# Mutating a nanobody against a bacterial DUF3052 domain protein

The target was a bacterial DUF3052 domain containing protein: MSGPPTAGYSGKPLWQKLGLAPGLRVHLRGFPPAGYPALTGLAAADLNLVGPRAAFDLAHVFATRAAALAQALAALDPRLPPAGTLWVSWPKRSAGTDTDITEDTIRTLALPLGLVDVKVCAVDALWSGLKLVRRKALRPR

The starting nanobody, numbered sequentially along its chain, was: QLQLVESGGGLVQAGGSMRLSCAASRNISTYLVGWHRQAPGKQRELVAKIGKDYTHYADSVKGRFTISRDNTKNTVYLQMNSLKVEDTAVYYCAALDLRRIKLYWGQGTQVTVSS

This is the structural model for those sequences.
């Protein structure tokens, strides 16, 4: 019996924090597919990593360069379902990776696409994550 | 230094039509361009956007509004048909340079739809 690995302070596994579920169509970009089960704690048999042109419910984009991220988001935006989610991961400062991406970079890209950030989480020791969803037409108070 | 100038706003009766123009000071053919609107007391919302190979619309305007681009004039248009009172807002043009990660805004044009 294997329980899901925990990620972060809450004790919840990363796949729960990301909103992954068995059968969910996942577009993965910029991270090795073979390593994604270990990263998320969801078994490979339960992950549905779809091909680059296939329809998806959730996208997870890993990037270190703002220009590459911009092109990825612009390409994925027209394909994102209304209830779909788009996770962006970029290097933590502690990772030592040369990056020009900050949280503000992602927000600057999200605004003209009609996307809003709704959640931040640590993905692992090297990567931060920011969840983007479509902005709703009506805003409750 | 990209400048965007919106025009074409004004007063229109419900059910009417109006076309907004966003004139750019230089070539924006590779930019992601969008129309946003802000009604009094509301947050600014994306209405329509146009990329290289696609358009996308907010659900509230789909089928009524059409975004288009004329790259020879560096101009993006928003054709608004079947206007409703809830379409009343200041409409802003925004252009995103995907290479430099720079977002440019126009000053806005008022659209008022009377019942």
């Amino acid at each position: 019996m294997s329980g899901p690995p925990t990620a972060g302070y809450s004790g919840k596994p990363l796949w729960q924090k990301l909103g992954l579920a068995p059968g969910l169509r996942v577009h993965l970009r910029g991270f090795p597919p073979a390593g994604y089960p270990a990263l998320t704690g969801l078994a490979a048999a339960d992950l549905n990593l779809v091909g680059p042109r296939a329809a998806f419910d959730l996208a997870h984009v890993f990037a270190t360069r703002a220009a590459a991220l911009a092109q990825a988001l612009a390409a994925l935006d027209p394909r994102l379902p209304p209830a779909g989610t788009l996770w962006v991961s970029w290097p933590k400062r502690s990772a030592g990776t040369d990056t020009d991406i900050t949280e503000d970079t992602i927000r600057t890209l999200a605004l003209p696409l009609g996307l809003v950030d709704v959640k931040v989480c640590a993905v692992d020791a090297l990567w931060s994550g920011l969840k983007l969803v479509r902005r709703k037409a009506l805003r409750p108070r | 230094q990209l400048q965007l100038v919106e025009s074409g706003g004004g007063l229109v009766q419900a059910g009417g039509s109006m076309r907004l123009s966003c004139a750019a000071s230089r070539n924006i053919s590779t930019y992601l361009v969008g129309w946003h609107r802000q009604a009094p007391g509301k947050q600014r919302e994306l209405v329509a956007k146009i990329g290289k190979d696609y358009t996308h619309y907010a659900d509230s305007v789909k089928g009524r509004f059409t975004i288009s681009r004329d790259n020879t004039k560096n101009t993006v248009y928003l054709q608004m048909n079947s206007l409703k009172v809830e379409d009343t807002a200041v409409y802003y043009c925004a252009a995103l340079d995907l290479r430099r990660i720079k977002l440019y805004w126009g000053q806005g044009t008022q659209v008022t739809v009377s019942s």

Nothing was measured in a laboratory: every structure and outcome was a computed prediction.

## 1. Lys49Phe and Ile101Val

The starting design served as the first reference. Its CDR2 residue Lys49 formed a salt bridge with target Asp77, lay against target Leu113 and hydrogen-bonded to that residue's backbone. In CDR3, Ile101 touched target Ala66 and Leu109. With Lys49Phe and Ile101Val in place, the binder was predicted to fall far short of the reference. No reliable complex emerged, and this variant alone could not separate the two mutations.

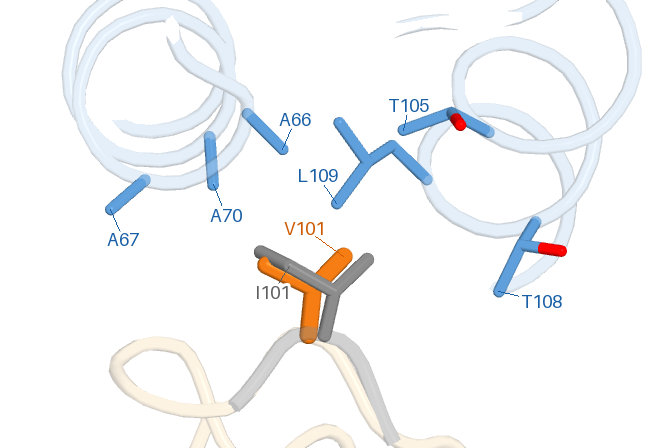
Ile101Val is overlaid on the earlier pose, with the old side chain gray, the new one orange and target residues, including Ala66 and Leu109, blue. Throughout, dashed lines are the polar contacts of just the one model drawn; the discussion ignores those that don't recur across predictions.

## 2. Tyr54Ala and Leu103Val

Tyr54 in CDR2 hydrogen-bonded to target Asp77 and rested on Pro78, while Leu103 in CDR3 met target Pro112. Modelling Tyr54Ala with Leu103Val suggested much poorer binding. The binder could not be placed with confidence. Both mutations removed surface that had covered a proline, so either or both may have been responsible.

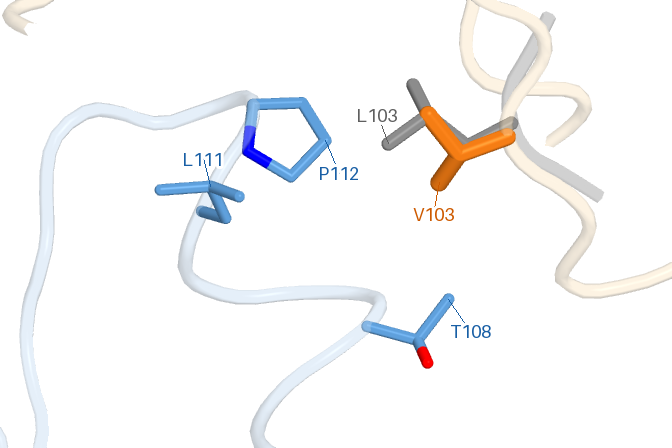
Leu103Val is shown with target Thr108, Leu111 and Pro112.

## 3. His56Val

His56Val replaced a CDR2 histidine that lay against target Arg134. Relative to the reference, predicted affinity was lowered. The valine's contacts were uncertain, but a short, purely nonpolar side chain was plausibly a poor neighbor for a charged arginine.

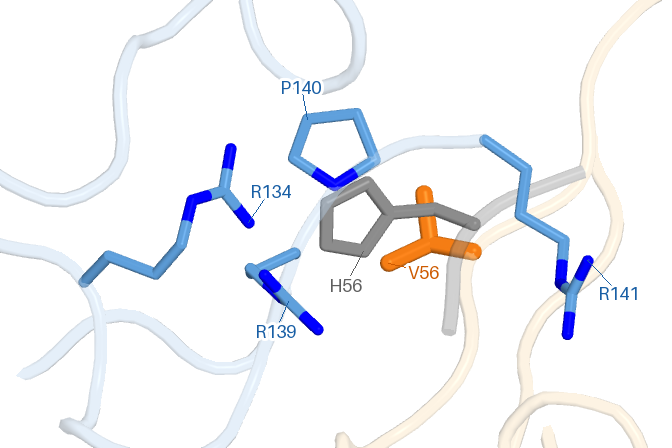
His56Val is shown with target Arg134, Arg139, Pro140 and Arg141.

## 4. Tyr54Leu

Tyr54Leu exchanged the binder tyrosine beside target Asp77 and Pro78 for an aliphatic residue. In the prediction it appeared highly detrimental to binding, and no dependable pose was found. Leucine lacks both the flat ring and the hydroxyl, so hydrophobicity alone seemed insufficient here.

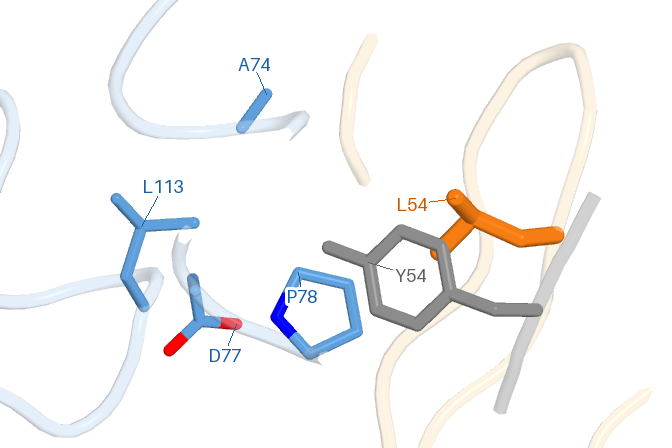
Tyr54Leu is shown with target Ala74, Asp77, Pro78 and Leu113.

## 5. Leu96Asn

Leu96 in CDR3 sat against target Leu109 and Pro112. The computed effect of Leu96Asn on binding was strongly unfavorable, and the arrangement of the complex became uncertain. Asparagine is close to leucine in size, but burying its amide against nonpolar side chains would probably cost hydrogen bonds to water without replacing them.

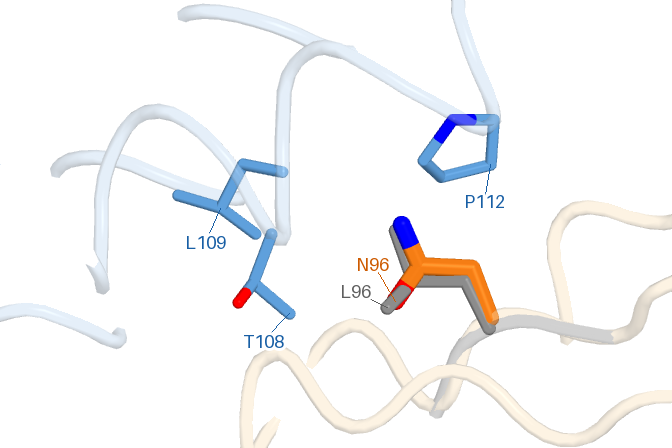
Leu96Asn is overlaid on the earlier pose beside target Thr108, Leu109 and Pro112.

## 6. Lys49Leu

Lys49Leu removed the binder amine that engaged target Asp77 and the Leu113 backbone, and that also lay near the like charge of target Arg134. With this mutation, the binder was predicted to underperform the reference by a wide margin. It had no trustworthy pose. The salt bridge and hydrogen bond were probably worth more than any relief from repulsion.

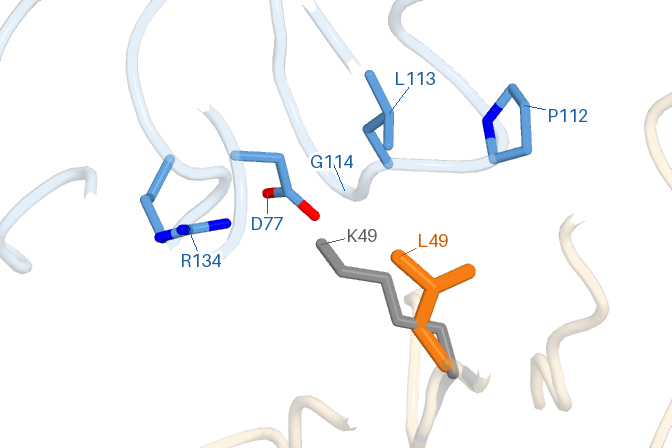
Lys49Leu is overlaid on the earlier pose near target Asp77, Leu113 and Arg134.

## 7. His56Gln

His56Gln put a flexible amide in place of the binder ring that leaned on target Arg134. Modelling suggested better binding, and this variant became the reference. Gln56 only grazed target Asp77, Pro78 and Arg134, while binder Tyr54 gained packing against Asp77. Taken with the valine result, this suggested a preference for a polar residue, although the benefit may have come indirectly through the tyrosine.

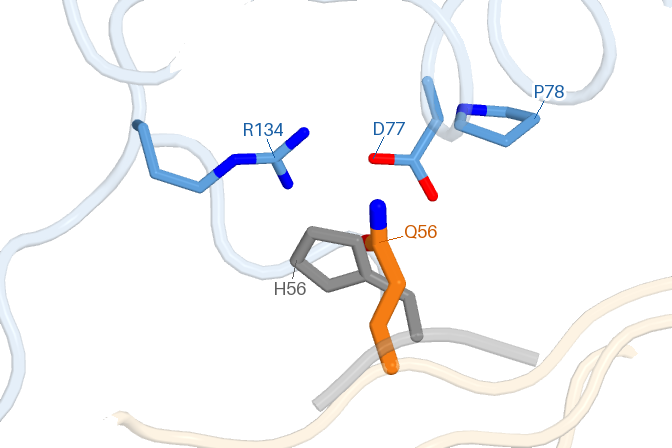
His56Gln is shown with target Asp77, Pro78 and Arg134.

## 8. Leu98Pro

Leu98Pro altered a CDR3 residue that covered Ala70 and Ala74 on a target helix. Predicted affinity dropped far below that of the reference. The proline made only marginal contact with target Ala67 and Ala70, and binder Tyr54 lost its packing against target Asp77. Alanines leave room on a helix face for a projecting side chain. Proline probably lacked that reach and may also have constrained the loop.

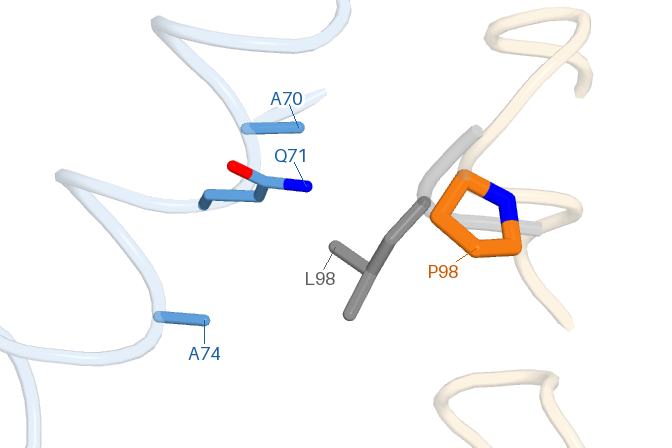
Leu98Pro is shown with target Ala70, Gln71 and Ala74.

## 9. Ile101Leu

Ile101Leu moved the branch point of the binder side chain touching target Ala66 and Leu109. It appeared severely detrimental to predicted binding, leaving no reliable pose. Because the two residues are isomers, shape was the likely cause: this position may have needed branching at the beta carbon, next to the backbone.

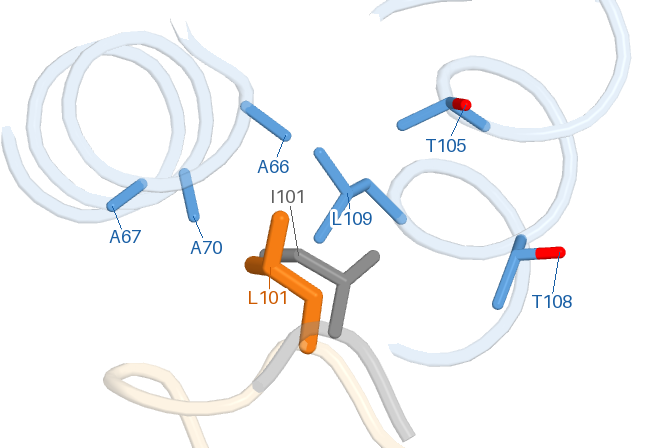
Ile101Leu is shown among target residues including Ala66, Thr105 and Leu109.

## 10. Tyr54Arg and Leu103Gly

Binder Tyr54 lay against target Asp77 and Pro78, hydrogen-bonding to the former, and binder Leu103 touched target Pro112. The computed effect of Tyr54Arg with Leu103Gly was strongly unfavorable.

Arg54 merely brushed Pro78 and formed no salt bridge with Asp77, while Gly103 scarcely reached target Thr108 and Pro112. The binder shifted: its Leu32 left Pro112, its His36 settled against that proline and hydrogen-bonded to its backbone, and its Gln56 met Pro78. These new contacts apparently did not make up for the lost packing, though neither mutation could be singled out.

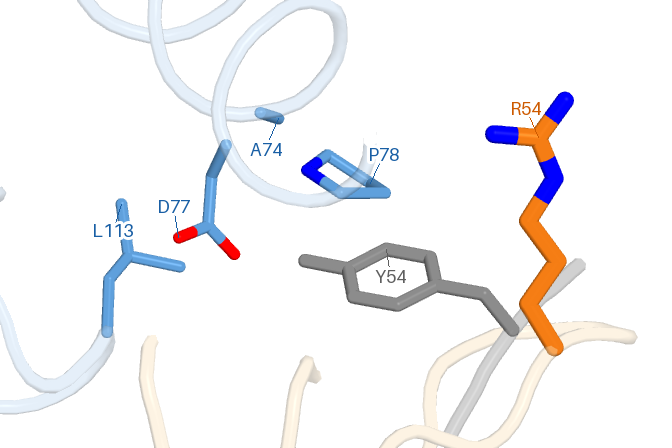
Tyr54Arg is shown with target Ala74, Asp77, Pro78 and Leu113.

## 11. Leu32Arg and Lys49Leu

Leu32 in CDR1 contacted target Pro112 and Leu113, and binder Lys49 linked target Asp77 and Leu113. With Leu32Arg and Lys49Leu in place, the binder was predicted to underperform the reference.

It adopted a different pose. Arg32 formed a salt bridge with target Asp124 and hydrogen-bonded to the backbone of target Ala38 and Leu39, while Leu49 rested on Ala38. The pair had probably undermined the original interface, and plausible contacts elsewhere did not amount to an improvement.

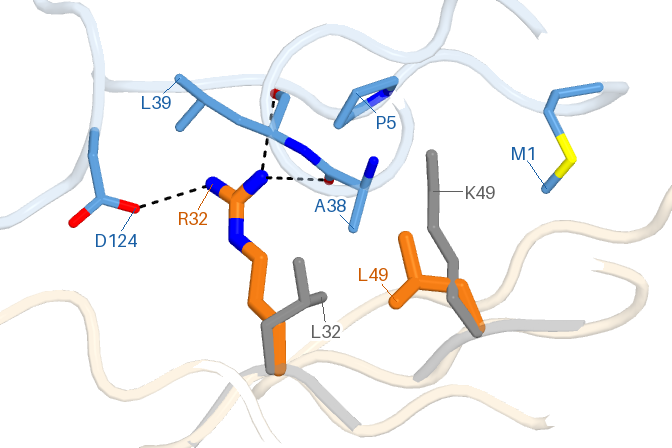
Leu32Arg and Lys49Leu are shown near target Ala38, Leu39 and Asp124, with the old binder overlaid on the new pose.

## 12. Leu32Trp

Leu32Trp enlarged the binder residue lying on target Pro112 and Leu113. Modelling suggested much poorer binding and gave no well-defined complex. The rigid indole may have been too bulky for a space that leucine already filled.

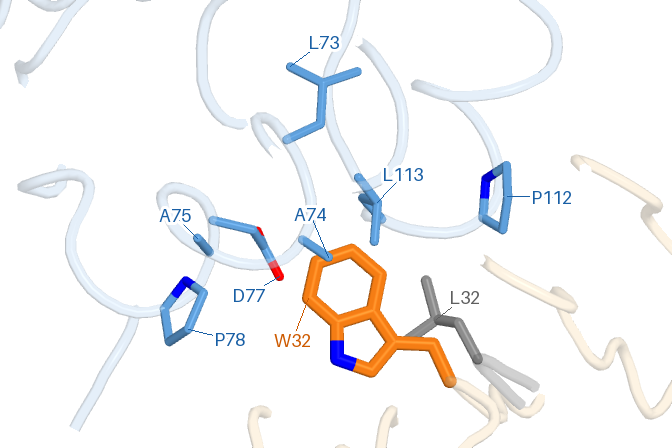
Leu32Trp is shown among target residues including Ala74, Asp77, Pro112 and Leu113.

## 13. Tyr54Val

Tyr54Val shortened the binder side chain that engaged target Asp77 and Pro78. Relative to the reference, modelled affinity was reduced. Valine still touched Pro78 but lost both the hydrogen bond and the packing with Asp77. That loss, or the absence of the ring itself, could have explained the decline.

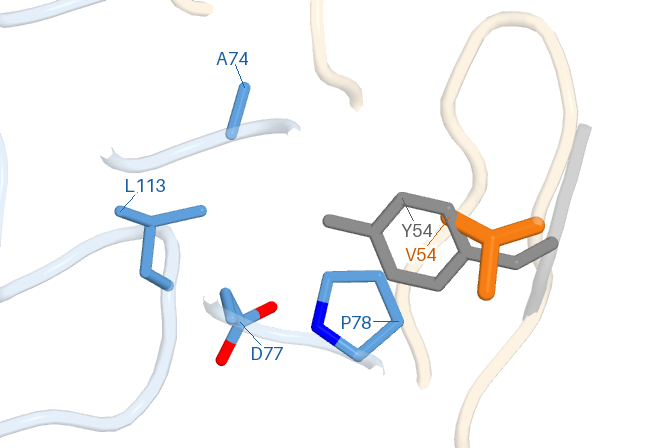
Tyr54Val is shown with target Ala74, Asp77, Pro78 and Leu113.

## 14. Leu96Ile

Leu96Ile reshaped the binder residue spanning target Leu109 and Pro112. It appeared detrimental to predicted binding. Isoleucine kept Pro112 but lost Leu109, and binder Leu98 lost its contact with target Ala74. Branching nearer the backbone probably changed how CDR3 sat against the helices.

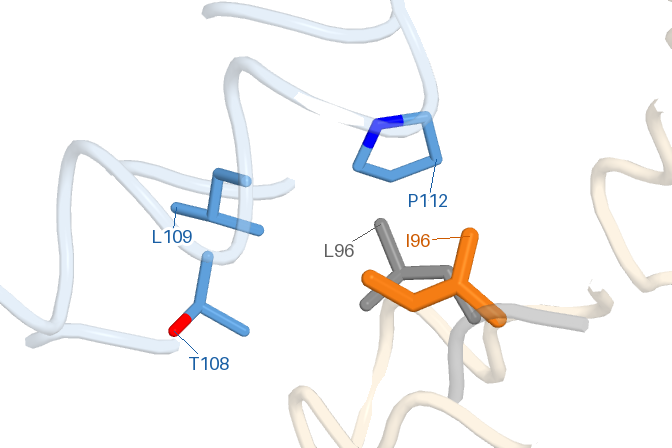
Leu96Ile is shown with target Thr108, Leu109 and Pro112.

## 15. Gly51Phe and Arg99Asp

Gly51 in CDR2 had no consistent contact with the target, and Arg99 in CDR3 only skimmed target Ala67. The computed effect of Gly51Phe with Arg99Asp was favorable, and both joined Gln56 in the new reference.

Phe51 lay against target Ala74, whereas Asp99 hardly touched target Ala67 and Gln71. Binder framework residue Asp59 gained a salt bridge with target Arg141, while binder Tyr54 lost its hydrogen bond and packing with target Asp77. Added nonpolar contact from the phenyl ring was a plausible source of the gain, but this variant did not isolate it.

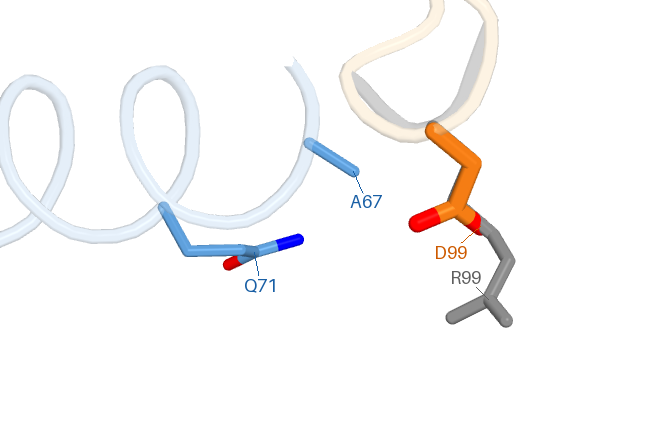
Arg99Asp is shown with target Ala67 and Gln71.

## 16. Ile101Val

Binder Ile101 now touched target Ala66, Thr108 and Leu109. With Ile101Val in place, the binder was predicted to outperform the reference, and the mutation was carried forward. Valine kept Ala66 and Leu109 and exchanged Thr108 for Ala67, while binder Asp99 gained a hydrogen bond to target Gln71.

Unlike leucine, valine preserved beta branching, and its smaller size may have let the loop settle more snugly. Together with Lys49Leu, this pointed to Lys49Phe as the likely problem in variant 1, although the background differed.

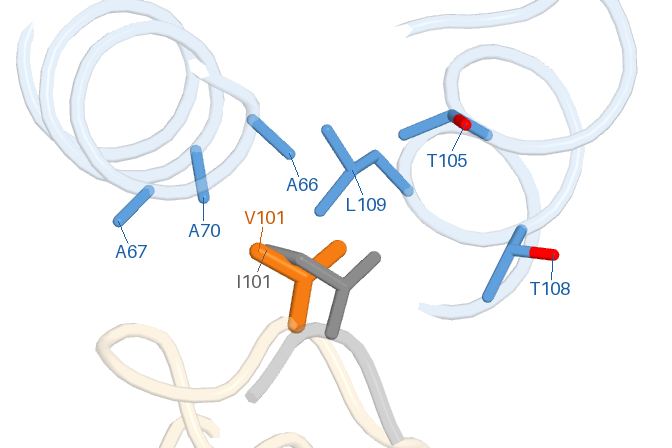
Ile101Val is shown among target residues including Ala66, Ala67, Thr108 and Leu109.

## 17. Tyr54Met

Tyr54Met replaced a binder ring whose remaining partner was target Pro78. Modelling suggested poorer binding. Methionine also lay against Pro78, so the contacts did not explain the result. Since the reference already lacked the tyrosine's hydrogen bond to target Asp77, the ring's shape or rigidity may have mattered in itself.

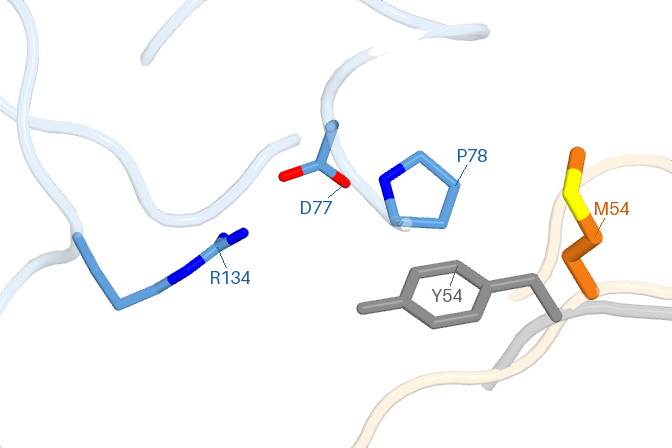
Tyr54Met is shown with target Asp77, Pro78 and Arg134.

## 18. Asp99Arg

Asp99Arg restored the binder's original residue where aspartate had hydrogen-bonded to target Gln71. Predicted affinity was essentially unchanged, and the reference kept Asp99. Arginine only grazed target Ala67 and Gln71, and binder Leu98 lost its contact with Gln71. Tolerance of this charge reversal suggested that Phe51 had supplied most of the gain in variant 15.

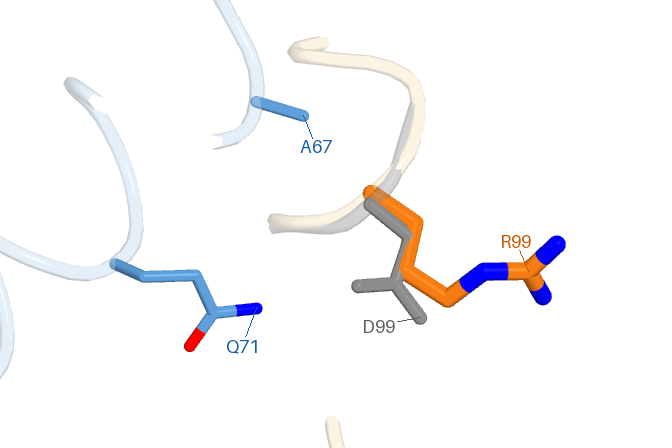
Asp99Arg is shown with target Ala67 and Gln71.

## The final design and the target's preferences

The best design was variant 16, which carried Gly51Phe, His56Gln, Arg99Asp and Ile101Val. It had a confidently modelled interface and was predicted to bind far better than the starting nanobody.

Its sequence was: QLQLVESGGGLVQAGGSMRLSCAASRNISTYLVGWHRQAPGKQRELVAKIFKDYTQYADSVKGRFTISRDNTKNTVYLQMNSLKVEDTAVYYCAALDLDRVKLYWGQGTQVTVSS

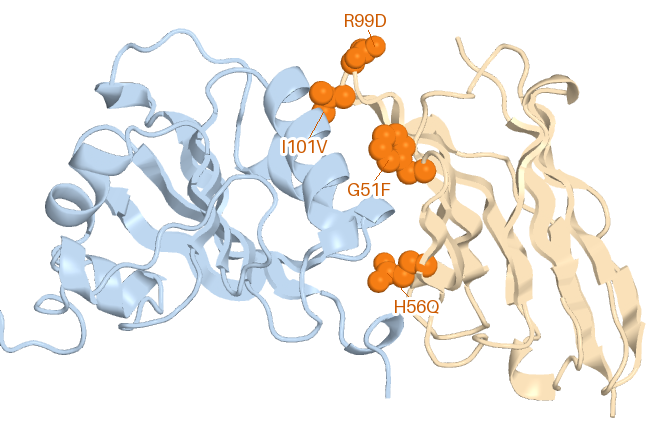
The whole final complex is shown with the target pale blue, the binder pale orange and side chains that differ from the start as orange spheres.

The predictions favored closely fitted nonpolar side chains against the target's helices. Binder Leu32, Leu96 and Leu103 gathered around target Pro112, with Leu32 also reaching Leu113 and Leu96 reaching Leu109, although Leu103 was never mutated alone. Binder Leu98 and Phe51 covered the helix face around target Ala74, and a small, beta-branched Val101 fitted against target Ala66, Ala67 and Leu109.

Beside this patch, the predictions favored lysine at binder position 49 to engage target Asp77 and the Leu113 backbone, tyrosine at 54 against target Pro78, and glutamine at 56, which in the final model hydrogen-bonded to target Arg134. The framework added contacts that were never tested by mutation, with Leu46 against target Leu138 and Asp59 engaging target Ala137 and Arg141. Binder position 99 accepted either aspartate or arginine.

The predictions disfavored replacing binder Lys49 or Tyr54, and placing tryptophan at 32, valine at 56, asparagine at 96 or proline at 98. Even exchanging leucine and isoleucine at 96 or 101 lowered predicted binding, so side-chain shape appeared to matter along with hydrophobicity.